# Mutating a minibinder against an SMI1/KNR4 family protein

The target is an SMI1/KNR4 family protein from Gammaproteobacteria, possibly a single domain of it. Its binding site spans helices and loops, with hydrophobic patches set among acidic residues.

Target sequence: MNAMSKEEAIVVTRSLNLPDVVFKIIDDKVPDKLVNYFSTPMVFDLTSKEQAEYGFGKILPLWSTSNGDIVFAYDFFKDDYFSFNWSGDVMKRFPSWNELISDSISRVMEITWDEQSEDEIFQLLTDIFTPFEIKDINSIFQKILK

Starting binder, 74 residues: PSEAEKMLIEMILGVERDWGEDAPEEYLERLKRIETAEEGIEDIKEFMKEKRYEKMRKYLRLLRGESPEEEEEQ

Computed backbone of the complex, before any changes:
Amino acid sequence: MNAMSKEEAIVVTRSLNLPDVVFKIIDDKVPDKLVNYFSTPMVFDLTSKEQAEYGFGKILPLWSTSNGDIVFAYDFFKDDYFSFNWSGDVMKRFPSWNELISDSISRVMEITWDEQSEDEIFQLLTDIFTPFEIKDINSIFQKILK
Amino acid sequence: PSEAEKMLIEMILGVERDWGEDAPEEYLERLKRIETAEEGIEDIKEFMKEKRYEKMRKYLRLLRGESPEEEEEQ
Repeated sequence: MNAMSKEEAIVVTRSLNLPDVVFKIIDDKVPDKLVNYFSTPMVFDLTSKEQAEYGFGKILPLWSTSNGDIVFAYDFFKDDYFSFNWSGDVMKRFPSWNELISDSISRVMEITWDEQSEDEIFQLLTDIFTPFEIKDINSIFQKILK
Repeated sequence: PSEAEKMLIEMILGVERDWGEDAPEEYLERLKRIETAEEGIEDIKEFMKEKRYEKMRKYLRLLRGESPEEEEEQ
């Protein structure tokens, strides 16, 4: 892969008009309510030689899962988003921000489903995903419930 | 429990769930002695970060075709 430096990523994130929460995640300032679900992508800690071990082109790393197993990124060549693991496998592609965030909503629901009521889960999703500037969290939530 | 205490408990459970191993019992005992849940949240964030780095280094060795166990900490 060919990822930019953390400093460059912050500038690119601003130029792409991405939400402020993405800046916080890249800058290793993940808000406390998000730390169970998101982490700073460790791609920024790789040397250029280490990054070249992966077969991806130019990307903007956005975040990882809390355990770091999966990285989510913007692909400059395809103009879409995707997730990959540290074995170099592309796991999913997302044609839009909305679909990327919908995947993250589904993941949070899977983690929390057995521990809370439906109303508590929806409040949790609202707290987590409002900073991501996604429209109509309830519509996405209801689709996942079906 | 306070909202911060609930969050800290959820973070500990998330570590155990995501990595398939219990959080070290010594670390959990340290968390009981912390004056505020906010301090515990910062401590557990560093623990999680260290675990992520250990895993990343292991996967980089596998990607290079190296032995994962014998070269894990190189």

All structures and outcomes described here are computed predictions, and none comes from an experiment.

The binder's first helix lies against target D32, V35, N36, N67 and I111. Its third helix runs from target D28 and D32, past the S66–D69 loop and the hydrophobic M42, L46 and W86, to E50, E53 and Y54. Each variant is made from the best design so far, and its mutations are carried forward only if it ranks higher.

## Y53→P and L63→F

With Y53→P and L63→F in the third helix, the variant ranks far lower than the starting design. Originally, binder Y53 rests on target M42, and binder L63 on target E53 and Y54. The variant cannot be placed reliably on the target. Proline lacks the backbone NH that a helix needs and is the likelier cause, although neither mutation is tested alone.

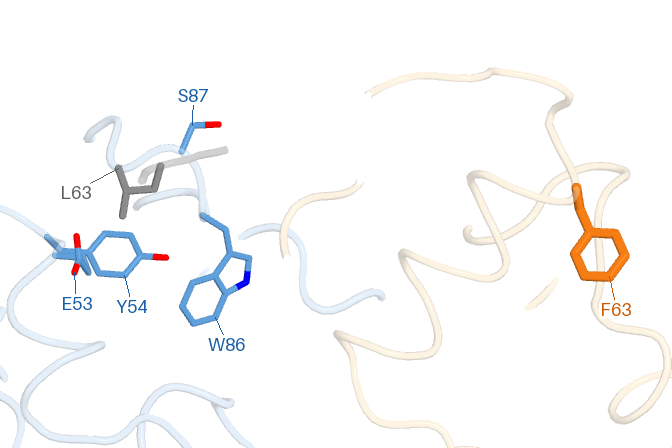
L63→F overlaid on the earlier pose, with the old side chain gray, the new one orange, and target E53, Y54, W86 and S87 blue. The close-ups each come from a single predicted structure, whose polar contacts are dashed; the text counts only contacts that most of the models share.

## M56→Q

M56→Q is predicted to be tolerated, leaving the rank about the same. In the third helix, methionine lies against target M42, L46 and W86. Glutamine gives up L46 but adds a hydrogen bond to the M42 backbone, which may offset the lost hydrophobic contact. The binder keeps M56.

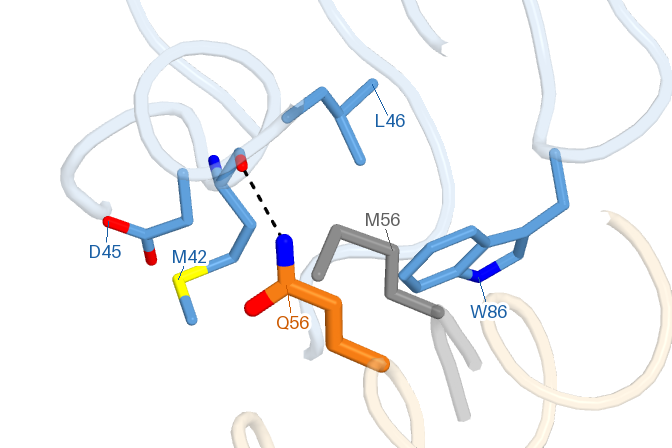
M56→Q beside target M42, D45, L46 and W86.

## D18→E

The first-helix mutation D18→E scores about level with the starting design. Aspartate touches target N67, and the longer glutamate also hydrogen-bonds to it. However, its negative charge now approaches target D69, so repulsion plausibly cancels the benefit.

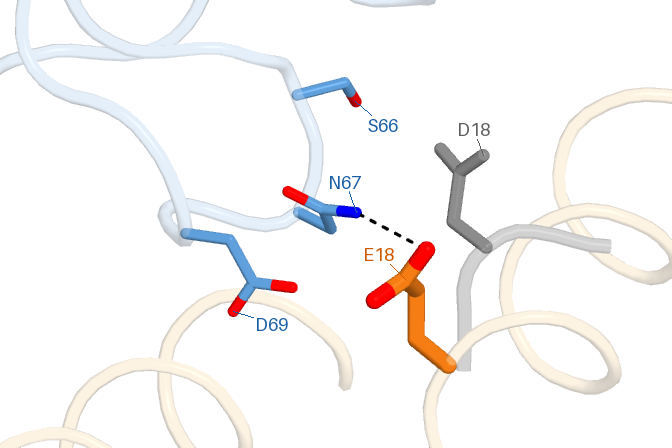
D18→E with target S66, N67 and D69.

## R52→N

R52→N brings a large predicted loss. From the third helix, arginine lies along target S39, N67 and G68 and donates a hydrogen bond to the backbone of S66. With asparagine, no dependable binding arrangement emerges, suggesting that this side chain is too short to span these loops.

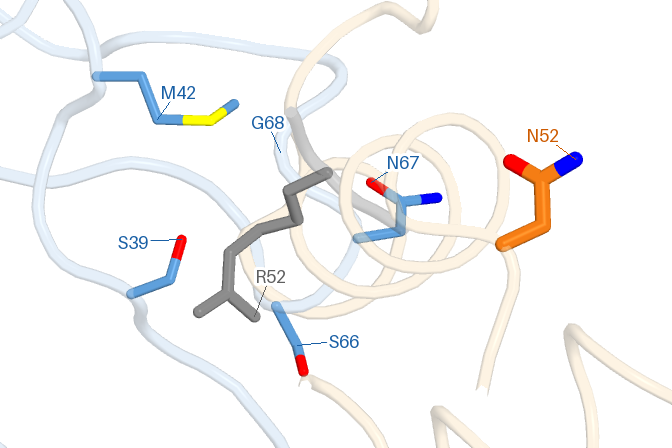
R52→N overlaid on the earlier pose, near target S39, M42, S66, N67 and G68.

## R52→D and L63→H

Together, R52→D and L63→H score far below the starting design. The binder's placement becomes uncertain, so no new contacts can be assigned. Aspartate is short, like asparagine, and brings negative charge to an acidic site. That could explain the loss, but replacing the leucine next to target E53 and Y54 may contribute.

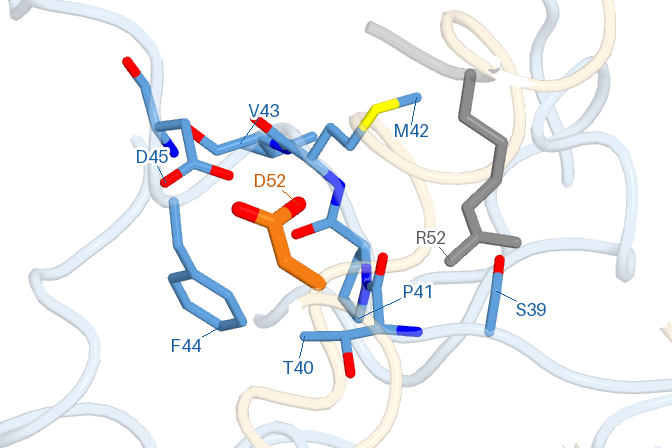
R52→D overlaid on the earlier pose, alongside target residues S39 through D45.

## L60→R

The L60→R variant ranks far higher and becomes the best design so far. Leucine, late in the third helix, contacts target L46 and Y54. Arginine still touches L46 and forms a salt bridge with target E50; its hydrocarbon stem and charged tip appear to suit this border between hydrophobic and acidic surface.

Other contacts shift too. Binder M11 reaches target D32, binder D18 hydrogen-bonds to target S66, and binder M56 trades target L46 for D45, so the gain need not come from the salt bridge alone.

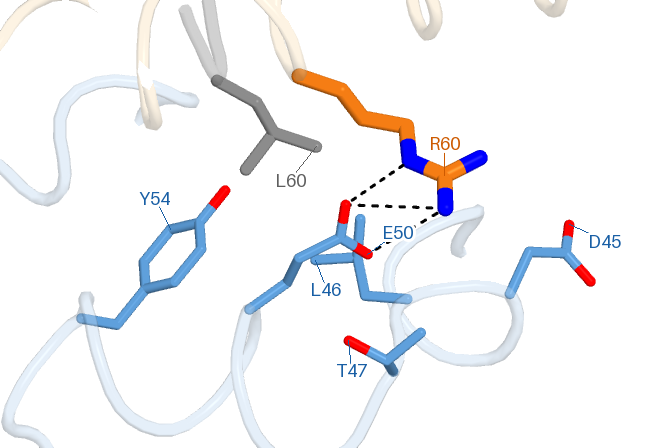
L60→R among target D45, L46, T47, E50 and Y54.

## Y59→H

Y59→H, in the third helix, makes little difference to the rank and is not adopted here. Tyrosine leans on target W86 and, in the current design, hydrogen-bonds to target D69. Histidine retains only the W86 contact, which suggests that a smaller ring suffices and the hydrogen bond is dispensable.

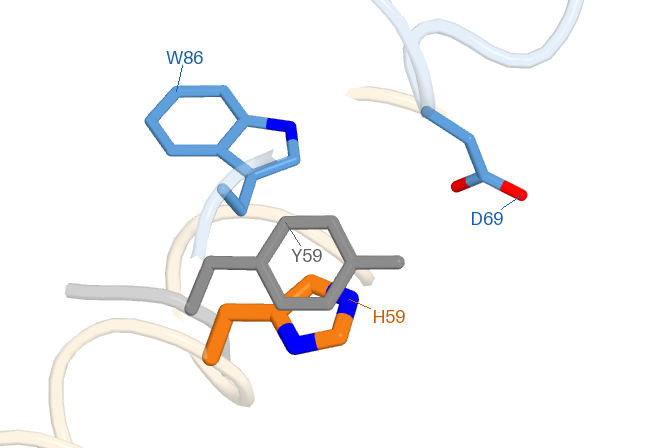
Y59→H next to target D69 and W86.

## Y53→E

Y53→E is predicted to be damaging. The tyrosine now covers target M42 and D45 and hydrogen-bonds to D45, whereas glutamate only grazes M42. Losing the ring and placing an acid near D45 are both plausible costs. Elsewhere, binder D18 loses its bond to target S66, while binder L13 gains contact with target W113.

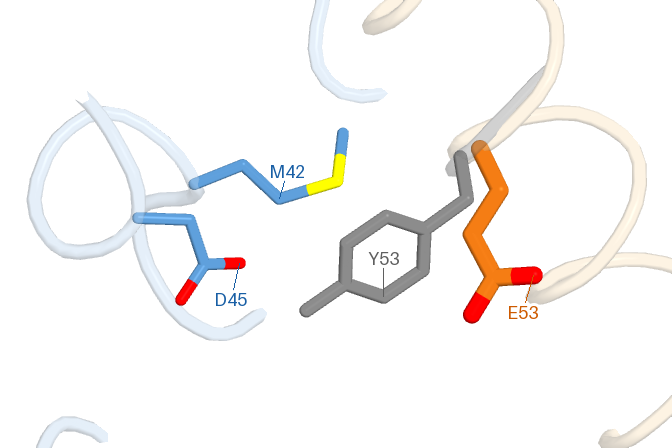
Y53→E with target M42 and D45.

## M48→R and Y59→H

Combining M48→R with Y59→H gives a predicted gain, and both are carried forward. Binder M48, in the third helix, scarcely reaches target V35 and N36. Arginine settles against V35 and hydrogen-bonds to the target S66 backbone, a bond that binder R52 relinquishes. Histidine again keeps target W86 and loses D69. Because Y59→H alone is neutral in the same background, the gain probably comes from R48.

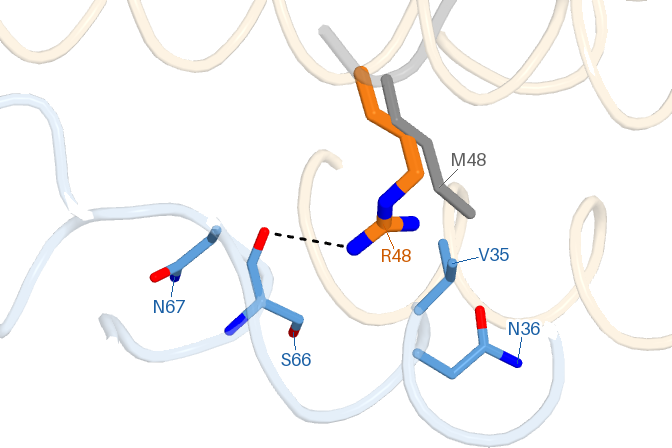
M48→R beside target V35, N36, S66 and N67.

## R48→I and R64→G

The variant carrying R48→I and R64→G ranks lower than the best design so far. Isoleucine only brushes target V35, and its side chain cannot hydrogen-bond to S66. Glycine, far along the third helix, removes a salt bridge to target E53 and generally weakens helices. Either mutation could be responsible, and new hydrogen bonds from binder R17 to target N36 and S66 do not make up the difference.

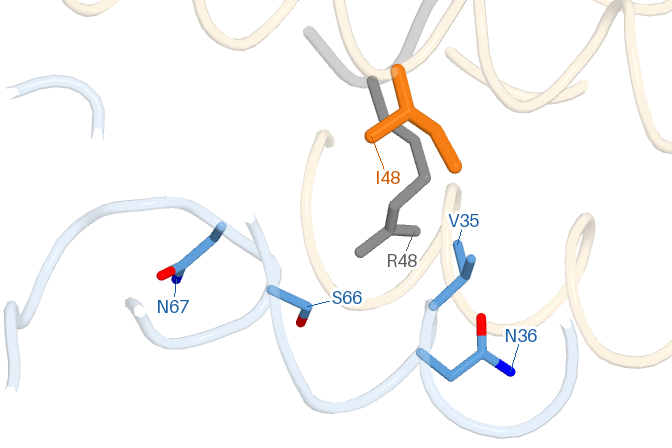
R48→I near target V35, N36, S66 and N67.

## R48→H

On its own, R48→H is predicted to be severely damaging. Histidine makes little contact with target V35 and loses the hydrogen bond to the S66 backbone. Binder R52 takes that bond back, but slips off target G68. The inference is that position 48 benefits from arginine's reach, which engages V35 and S66 together.

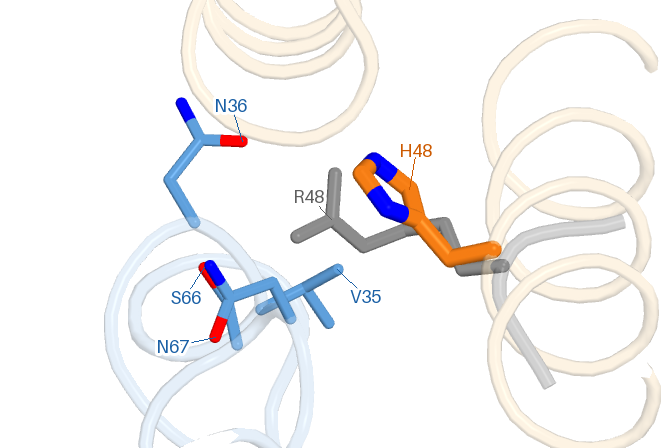
R48→H with target V35, N36, S66 and N67.

## M7→Y and R52→Q

The pair M7→Y and R52→Q scores about level with the best design so far and is not kept. In the first helix, position 7 exchanges target D32 for K33. Glutamine at 52 loses target S39 and G68, retains M42 and N67, and hydrogen-bonds to the S66 backbone. Positive charge at 52 thus seems optional with binder R48 present, although the tyrosine could be masking a cost.

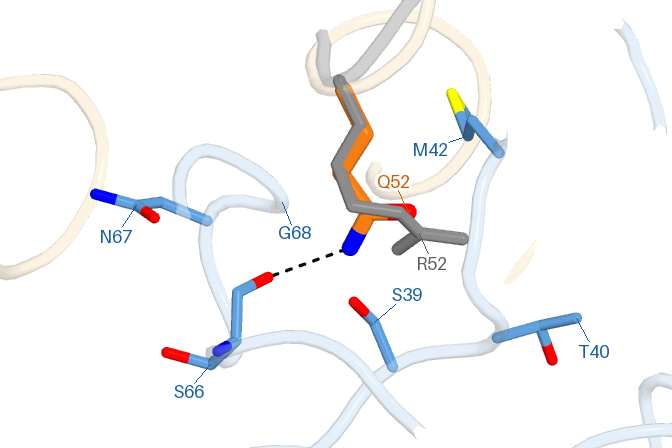
R52→Q among target S39, M42, S66, N67 and G68.

## K45→P

A large predicted loss follows from K45→P. Lysine, early in the third helix, forms a salt bridge with target D32 and rests against V35. The proline variant has no trustworthy modelled position on the target. It removes the charge and probably distorts the helix, and these effects cannot be separated here.

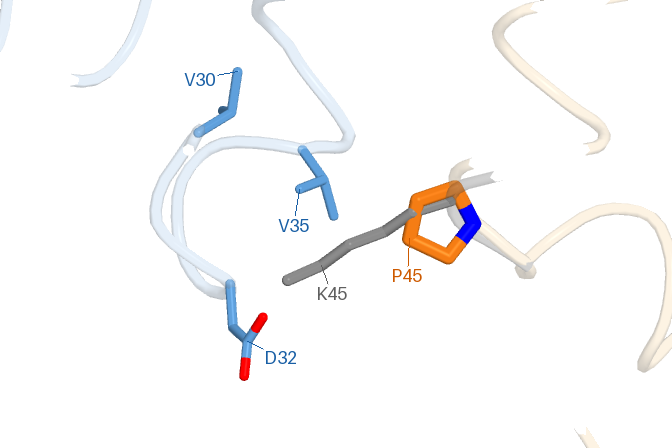
K45→P beside target V30, D32 and V35.

## R52→F

R52→F scores below the best design so far. Phenylalanine covers much the same surface as arginine, keeping target S39, M42 and N67 and exchanging G68 for S66. However, binder W19 loses target N67, and binder Y53 loses target M42. A rigid ring may displace its neighbours where a flexible, polar arginine or glutamine fits between them.

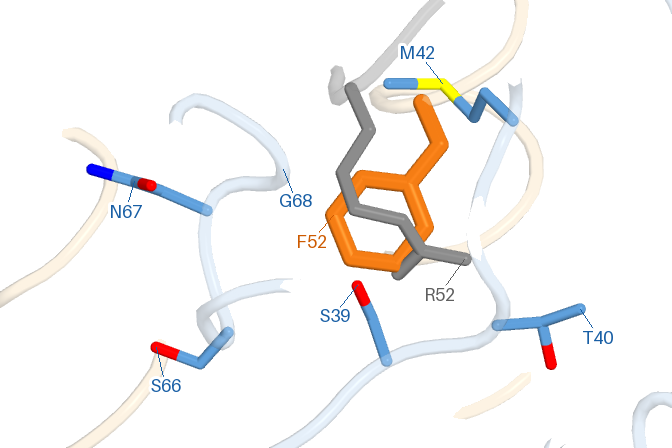
R52→F with target S39, M42, S66, N67 and G68.

## R60→L

The reversion R60→L is predicted to be tolerated, with little change in rank. Arginine at this stage touches target L46 and E50, pairs with E53 and hydrogen-bonds to Y54; leucine simply lies against L46 and Y54. The contacts do not explain why the earlier large advantage disappears, though the mutations adopted since may make the binder less dependent on this position. Binder R60 stays.

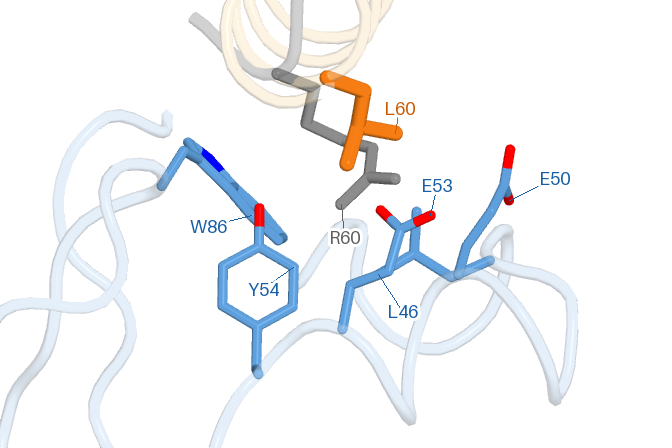
R60→L among target L46, E50, E53, Y54 and W86.

## E10→Q and K49→Q

Introducing E10→Q and K49→Q produces a predicted loss. Position 10, in the first helix, bonds to target N36 through its backbone, and glutamine preserves this. At 49, in the third helix, a salt bridge to target D28 gives way to marginal contact with M42. That lost charge pair is the likelier cause, although it is not isolated, and binder R60 also loses its bonds to target E53 and Y54.

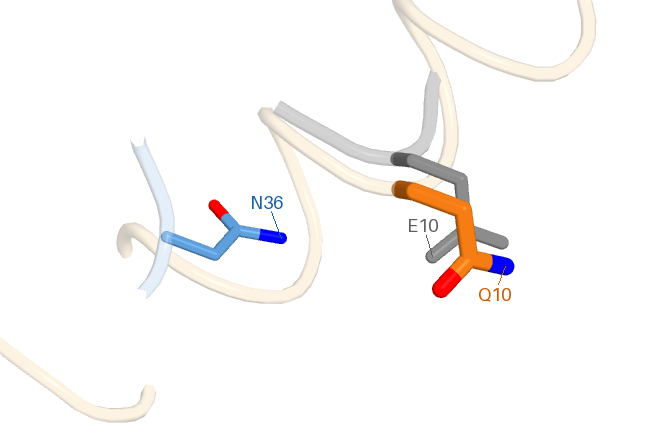
E10→Q next to target N36.

## W19→F

W19→F is predicted to be advantageous and joins the best design so far. Either ring at this first-helix position contacts target N67. Elsewhere, binder R60 gains a salt bridge to target E50, and binder K55 loses its packing against target D69. The smaller ring may fit more easily beside the loop, but the contacts offer no clear explanation.

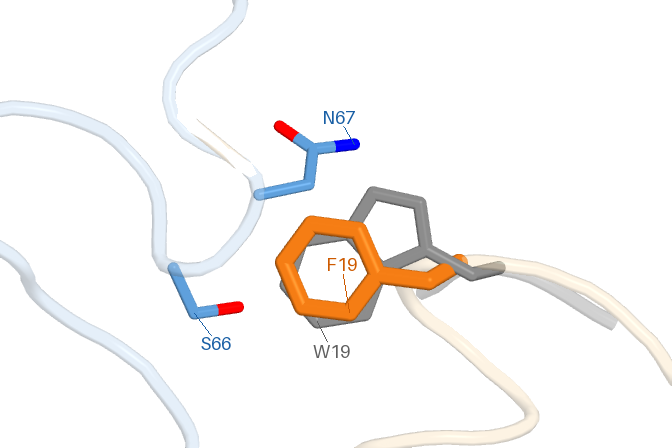
W19→F beside target S66 and N67.

## P24→K and R64→H

With P24→K and R64→H, the variant scores above the best design so far, and both mutations are kept. Position 24, in the second helix, has no lasting contact with the target as either residue. Binder R64 by now only skims target E50 and E53, whereas histidine hydrogen-bonds to E53. Binder R57 also gains a hydrogen bond to the target D45 backbone. The gain could reflect these bonds, or an effect of lysine on the binder's own fold; neither mutation can be credited alone.

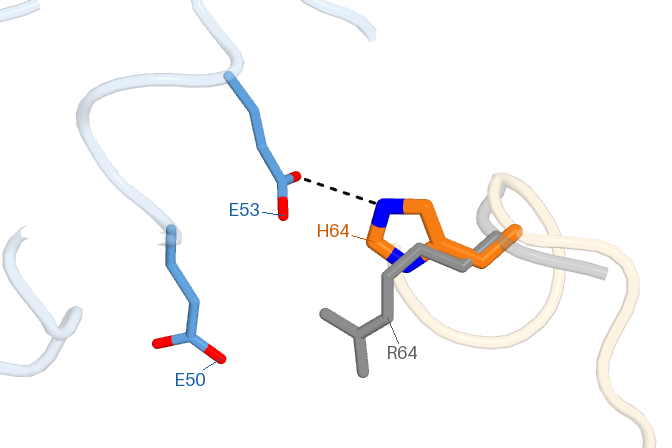
R64→H with target E50 and E53.

## The final design

The best design overall carries W19→F, P24→K, M48→R, Y59→H, L60→R and R64→H. It ranks far higher than the starting design, and its interface is predicted with confidence.

Final sequence: PSEAEKMLIEMILGVERDFGEDAKEEYLERLKRIETAEEGIEDIKEFRKEKRYEKMRKHRRLLHGESPEEEEEQ

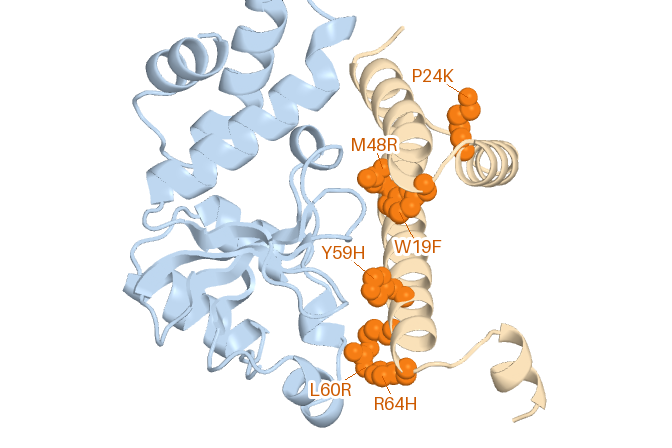
The whole final complex, with the target pale blue, the binder pale orange and the side chains that differ from the start as orange spheres.

## What this target wants from a binder

The predictions favor a helix that presents long, positively charged side chains to the target's acidic surface. In the final model, binder K45 pairs with target D32, K49 with target D28, K55 with target D69, R57 with target E50, and R60 with target E50 and E53. The value of a charge depends on context: arginine at 60 is a large gain at first, yet leucine later does about as well.

Around the target's S66–G68 loop, reach and hydrogen bonding appear to matter most. Arginine is the preferred residue of those tried at binder position 48, and position 52 suits a long, flexible polar side chain, arginine or possibly glutamine. At binder position 19, phenylalanine is favored over tryptophan.

Over the hydrophobic patch, the predictions favor keeping binder Y53 against target M42. There is more freedom beside target W86, where binder position 56 accepts methionine or glutamine and position 59 accepts tyrosine or histidine. Binder H64 and K24 are supported only as a pair.

The predictions argue against proline within the binder's third helix, histidine at 48, short or aromatic side chains at 52, and glutamate at 53. Less certainly, because they are tested only alongside other mutations, isoleucine at 48, glycine at 64 and loss of the charge at 49 are also disfavored.